# Fitting a minibinder to SsrA-binding protein

The site on SsrA-binding protein from Bdellovibrionota posed a mixed chemical problem: greasy side chains lay among acidic and basic groups and exposed loop backbone. A partner had to cover the nonpolar patches without stranding polar groups away from water.

Target sequence: MGGIKIITSNKRAGYDFFLDEKFEAGLVLQGTEVKSLRAGKCTMTESFCDFDRNNELWVKQLHIPPYTFGTYDNHQEDRKRKLLLHEKELSYIQKSLATKGQTLIPTKLYFKGGRVKIEIALAKGKKLHDKRESTKQKEVERKLRQGQYE

Starting binder, 66 residues: DEDEKADELLEQLTRLVREVERGKLTKEEKKEIKKQVKRLVKELEKYDMDVGAILDFVEYLFEDVN

In silico complex, binder last:
């Protein structure tokens, strides 16, 4: 789709997790948050998703800085934000989390058709050893692309 | 306090949306819920919420009613 503009990607996600299925969700945002995101500012590295007692999904630790030209009515930078997903999607995600020992993390934030969307992924944490091996493999691949053979 | 009221309104809106999603309502019941959803959206707007995203999300549920 030609209307997608990436705001930020969660680079920690690929380093810390094995990523599985991904979903696109809407977000319930404040007006000042939308304005701040249009300026291209957001931090996702510590963010995660969590269900509430009503089986609705929220993103937490998503940092959207105050809007530079906003008044004193600006938003709280790291407030929790409700994700907009259909009930069938929520049920599927809940079942997957319950049966597979996974967590749910955001991977991308972007504009699509004038609205902010968030990509979230089912994920399983990497062990320390797995992280070291993954880093070695990426470094070898980088060297091969650069034409540095051993 | 104001964050608590906004959260309560969003919770009420969500319950109505999920009720419609389950597909067990008559057109008349759906029309009544549409009125309640519009009222809640107007209330949420008072708390600086981007109601456009919410309206776009629920639009498909009410395509068959005015």

All structures and binding outcomes here came from a structure prediction model, not from measurement. Each trial made replacements in the best design so far, called the reference. Replacements always refer to the binder.

## 1. R22H and A53Y

Binder R22 formed a salt bridge with target E87, and A53 grazed target L27, L84 and R115. The variant's interface was predicted to bind far worse, with no reliable pose. Histidine probably weakened the charge pairing, while tyrosine may have been too large for alanine's space.

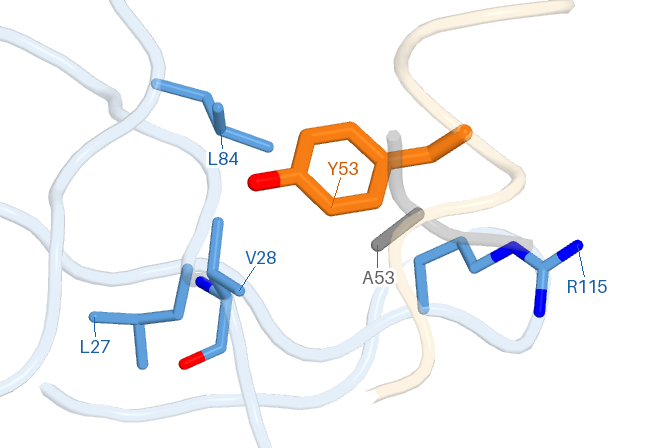
A53Y laid onto the reference pose near target L27, V28, L84 and R115, with the old side chain gray, the new one orange and target residues blue. Throughout, dashed lines are the polar contacts of just the one model drawn; only those that persist from model to model count as bonds in the text.

## 2. R18D, E21K and D50Q

Binder R18 paired with target E56, hydrogen-bonded to the L85 backbone and rested against E87. Binder E21 bonded to the target's E87 backbone, and D50 met target L29 backbone to backbone while touching V34. The predicted verdict was a severely impaired binder. No dependable placement emerged; putting aspartate between the target's acids was one plausible cause.

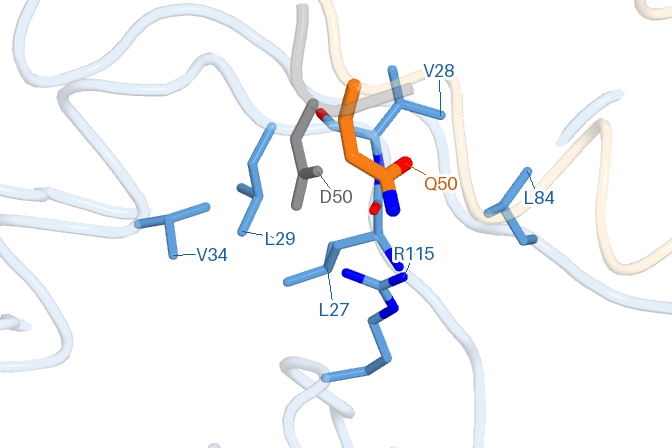
D50Q overlaid on the reference pose among target L27, V28, L29, V34, L84 and R115.

## 3. A53D and F57Y

Binder A53 lay close to target L27 and L84, and F57 lay against target L84, L85 and H86. Set against the reference, this was a much weaker predicted binder, and its position was uncertain. Both replacements brought polar groups toward leucines, where shedding water may have been costly.

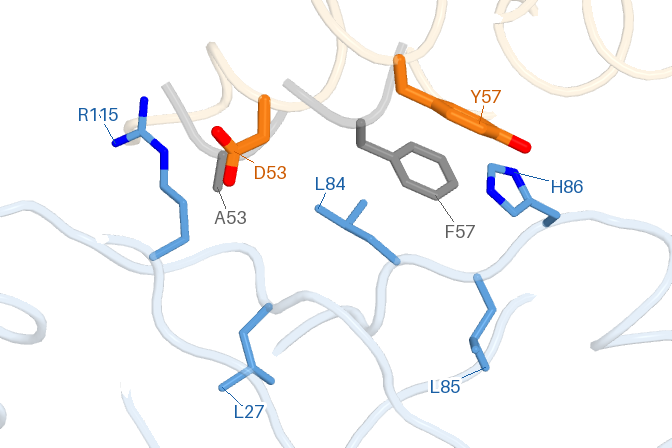
F57Y and A53D overlaid on the reference pose beside target L27, L84, L85, H86 and R115.

## 4. D3E, E21F and Y60H

Binder D3 had no stable contact, E21 bonded to the target's E87 backbone, and Y60 leaned on and hydrogen-bonded to target H86. Predicted binding suffered badly, leaving no trustworthy pose. Phenylalanine could not keep glutamate's hydrogen bond, and the shorter histidine may have fallen short of tyrosine's partner.

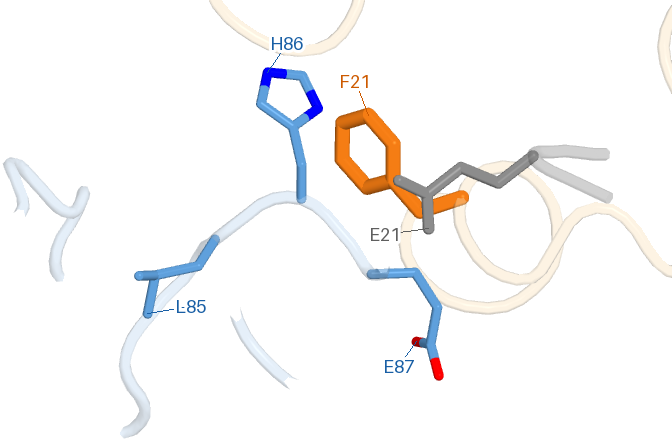
E21F with target L85, H86 and E87.

## 5. T14N, R18H and A53W

Binder T14 rested against target E56 and K82, R18 formed a salt bridge with that E56, and A53 brushed target L27, L84 and R115. The modelled interface bound far worse and could not be placed reliably. Histidine lacked arginine's reach and dependable charge, and tryptophan could have crowded the surface.

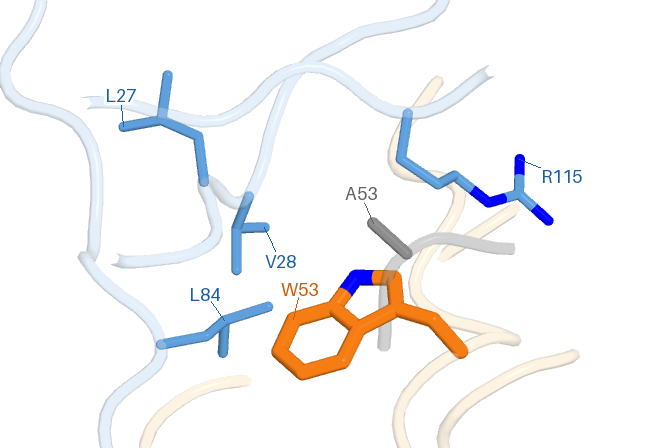
A53W overlaid on the reference pose near target L27, V28, L84 and R115.

## 6. T14V, M49E and F57W

Binder T14 touched target E56 and K82, M49 skimmed target V28 through Q30, and F57 covered target L84 through H86. The predicted verdict was a roughly equivalent binder, so the reference stayed.

Valine kept threonine's contacts, suggesting that the hydroxyl was dispensable, and E49 remained peripheral. W57 left target H86 but stayed on the leucines and bonded to the L85 backbone, perhaps an even trade.

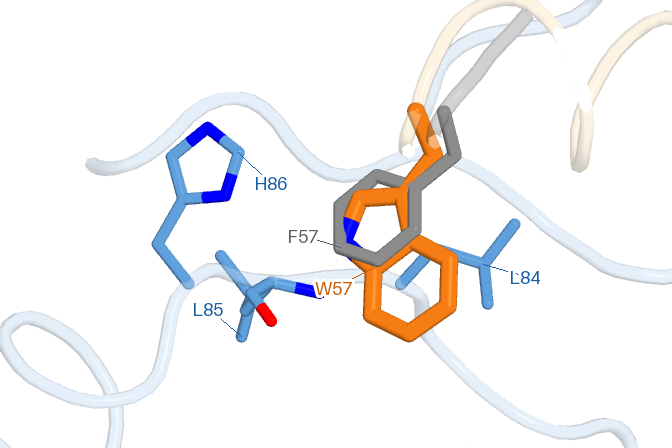
F57W with target L84, L85 and H86.

## 7. D3T and L10E

Binder D3 had no lasting partner, whereas L10 nestled against target V28 and K82. The variant was predicted to be a weaker binder than the reference.

T3 stayed unengaged. E10 still touched target K82 but lost V28 and formed no salt bridge. Although binder T14 gained a hydrogen bond to K82, the lost nonpolar cover probably mattered more.

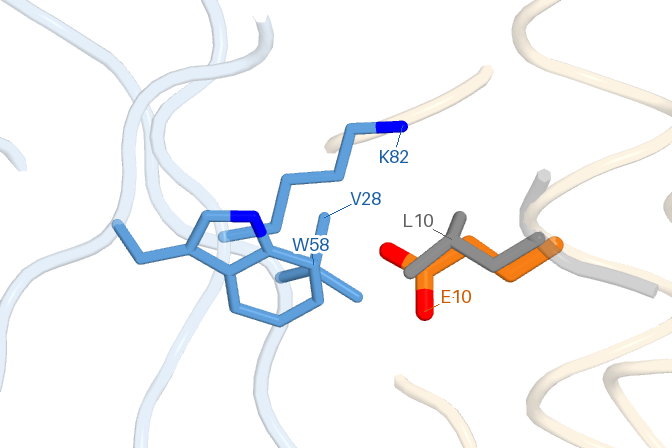
L10E with target V28, W58 and K82.

## 8. D3L and K5I

Neither D3 nor K5, early in the binder's first helix, touched the target consistently. Predicted binding improved, and this variant became the reference.

L3 settled against target R79, whose side chain offers a nonpolar stretch, and binder M49 now rested on target Q30. I5 made no steady contact. The added packing may explain the gain, though neither replacement was tested alone.

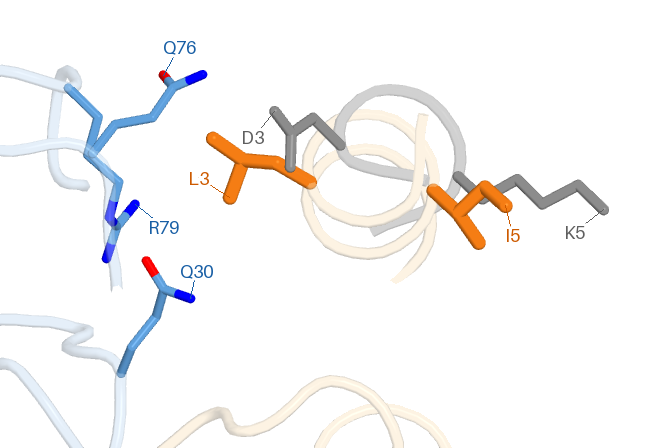
D3L and K5I with target Q30, Q76 and R79.

## 9. E21Y and D50I

Binder E21 now hydrogen-bonded to target H86 as well as the E87 backbone, while D50 adjoined target L29 and V34. The interface was predicted to bind far worse, with no credible pose. Tyrosine may have disrupted glutamate's bonds, or branched isoleucine may have distorted the loop's backbone pairing.

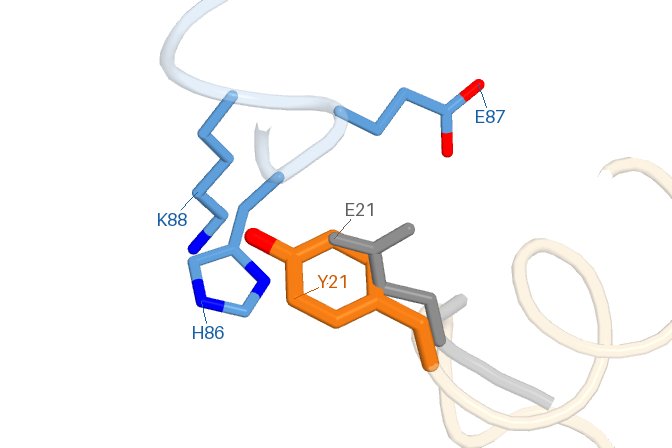
E21Y overlaid on the reference pose beside target H86, E87 and K88.

## 10. E2P, D7M and L9A

Binder E2 and L9 had no steady contacts, and D7 only grazed target W58 and K80. The predicted verdict was an improved binder, which became the reference with all three replacements.

P2 and A9 stayed off the target, and M7 just brushed target R79. Binder L3 shifted from R79 to target Q30, R22 added packing against target E87, and D48 lost a hydrogen bond to target G31 while keeping its backbone pairing. These contacts did not clearly explain the gain; proline may have suited the start of the helix.

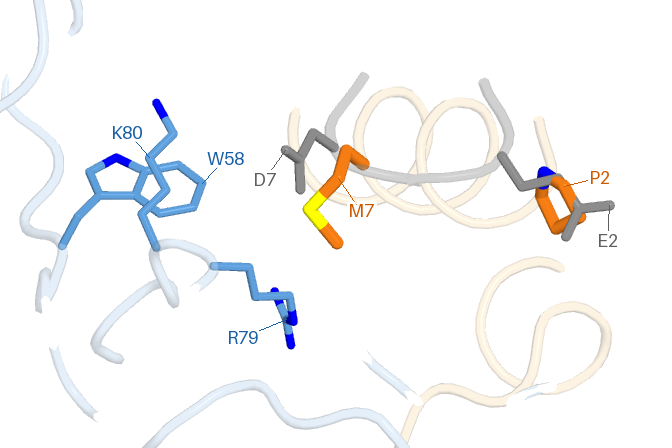
D7M and E2P with target W58, R79 and K80.

## 11. R18P, D48F and F57L

Binder R18 engaged target E56, L85 and E87, D48 paired with the target's G31 backbone, and F57 covered target L84 through H86. Against the reference, this was a far weaker predicted binder without a reliable pose. Proline removed the salt bridge and probably disturbed the helix, though the other replacements may also have contributed.

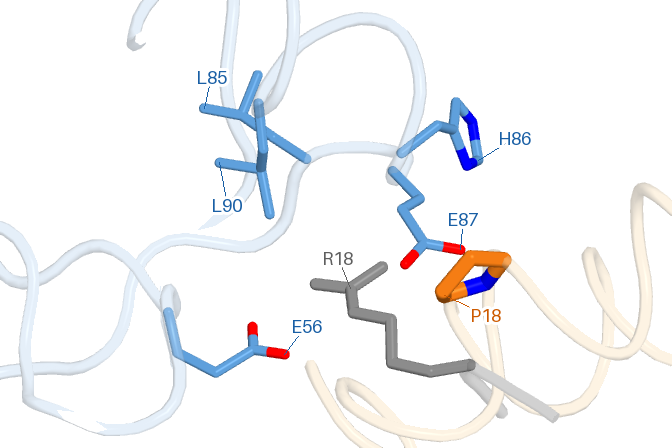
R18P overlaid on the reference pose near target E56, L85, H86, E87 and L90.

## 12. L10D, R18T and A53Y

Binder L10 covered target V28 and K82, R18 paired with target E56, and A53 lay just against target L27, L84 and R115. Predicted binding suffered heavily, and no convincing placement remained. Lost nonpolar cover, lost charge pairing and crowding were all plausible causes.

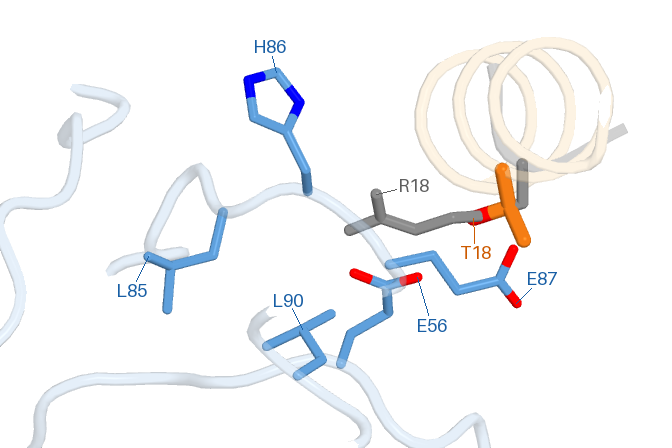
R18T overlaid on the reference pose near target E56, L85, H86, E87 and L90.

## 13. V51L and L55E

V51 and L55, in the binder's third helix, had no regular target contacts. The variant's interface was predicted to bind worse.

Neither new residue engaged the target. Binder D50 gained packing with target L29, while R22 lost packing with target E87. These small shifts explained little; the binder's own helix packing may have been disturbed.

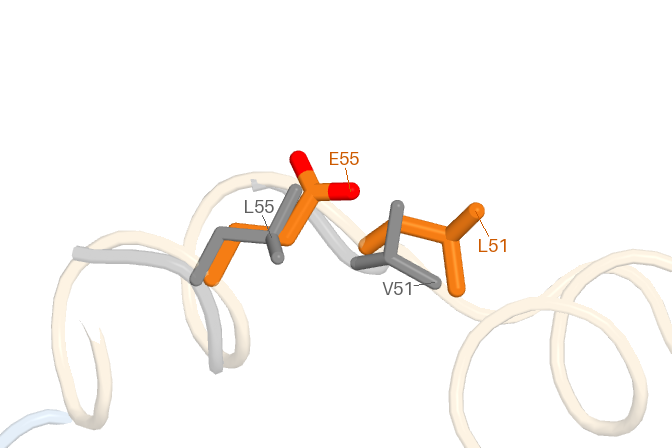
V51L and L55E, with no target residue near enough to draw.

## 14. T14E, M49H and A53I

Binder T14 touched target E56 and K82, M49 rested on target Q30, and A53 skimmed target L27, L84 and R115. The predicted verdict was a greatly impaired binder with no dependable pose. Glutamate may have been repelled by target E56, and isoleucine again added bulk in place of alanine.

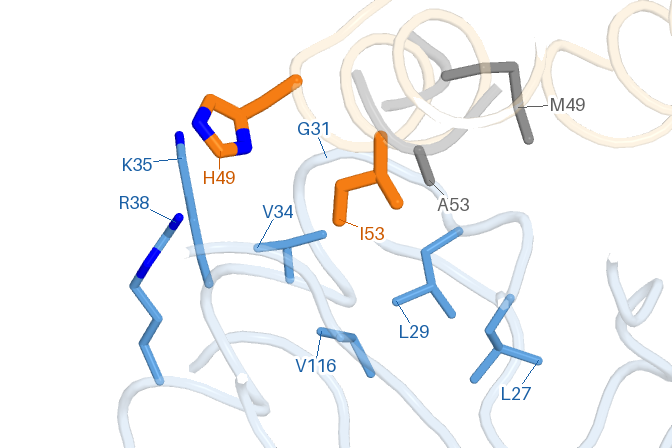
M49H and A53I overlaid on the reference pose among target L27, L29, G31, V34, K35, R38 and V116.

## 15. T14V and D48G

Binder T14 sat against target E56 and K82, and D48 met target G31 backbone to backbone. The variant was predicted to bind about as well as the reference, which was retained.

V14 and G48 preserved those contacts, and binder M49 added packing with target L29. Valine's threonine-like shape apparently sufficed, and the backbone bond needed no side chain.

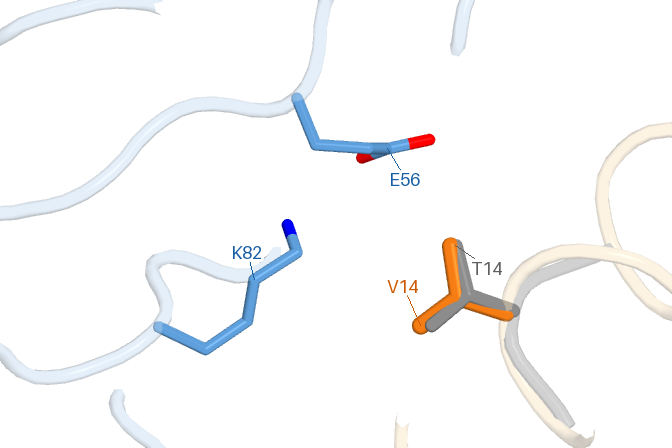
T14V with target E56 and K82.

## 16. L3E, D48S and F57V

Binder L3 rested on target Q30, D48 bonded to target G31, and F57 spanned target L84 through H86. Predicted binding suffered.

S48 kept the backbone bond, but E3 only grazed target Q30 and R79, and V57 only brushed target L84. Binder E21 and Y60 lost their hydrogen bonds to target H86, and Y60 its packing too. The reduced coverage probably outweighed a new bond from the binder's G52 backbone to target R115.

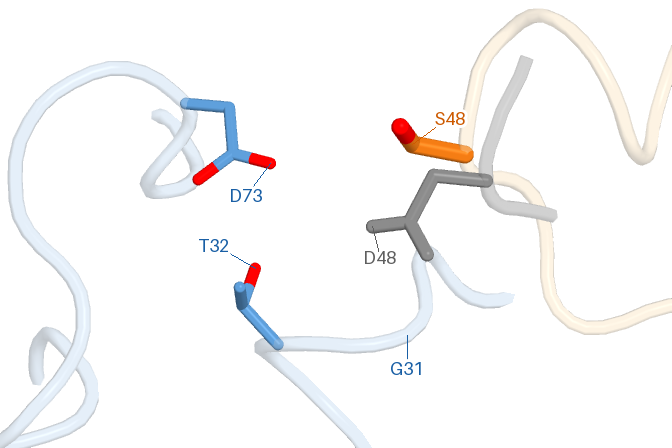
D48S with target G31, T32 and D73.

## What this target wants from a binder

The best design came from trial 10 and carried E2P, D3L, K5I, D7M and L9A. It had a confidently modelled interface and was predicted to bind better than the start.

Final sequence: DPLEIAMEALEQLTRLVREVERGKLTKEEKKEIKKQVKRLVKELEKYDMDVGAILDFVEYLFEDVN

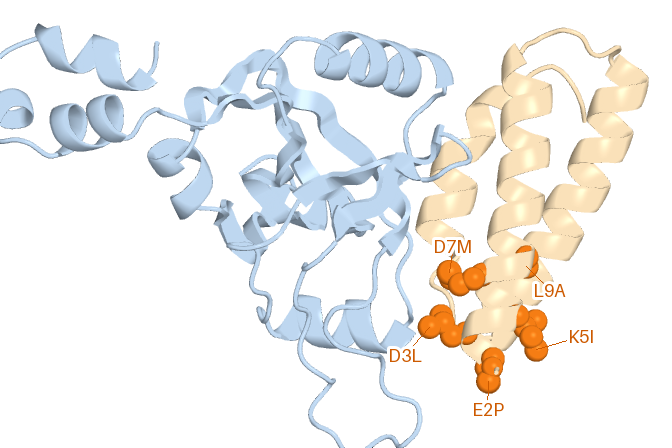
The final complex, with the target pale blue, the binder pale orange and side chains changed from the start as orange spheres.

Because replacements came in groups, individual preferences remained inferences. The predictions favored leucine at binder position 10 over target V28, a compact threonine or valine at 14, and a large aromatic, phenylalanine or tryptophan, at 57 over target L84 and L85. They also favored a less charged amino terminus with leucine at 3.

The favored designs kept binder R18 paired with target E56, R22 with target E87, and E21 and Y60 bonded to target H86. The binder's loop at 48 to 50 paired with the target's G31 and L29 backbone, tolerating glycine at 48. Binder E11, I54 and D56, which met target N54, V28 and R115, were never varied.

The predictions argued against replacing binder R18, E21, D50 or the small A53, since every variant that did so lost its reliable pose. They also disfavored acids at 10, a small side chain at 57, and the paired changes at 51 and 55, even though those positions made no steady contact with the target.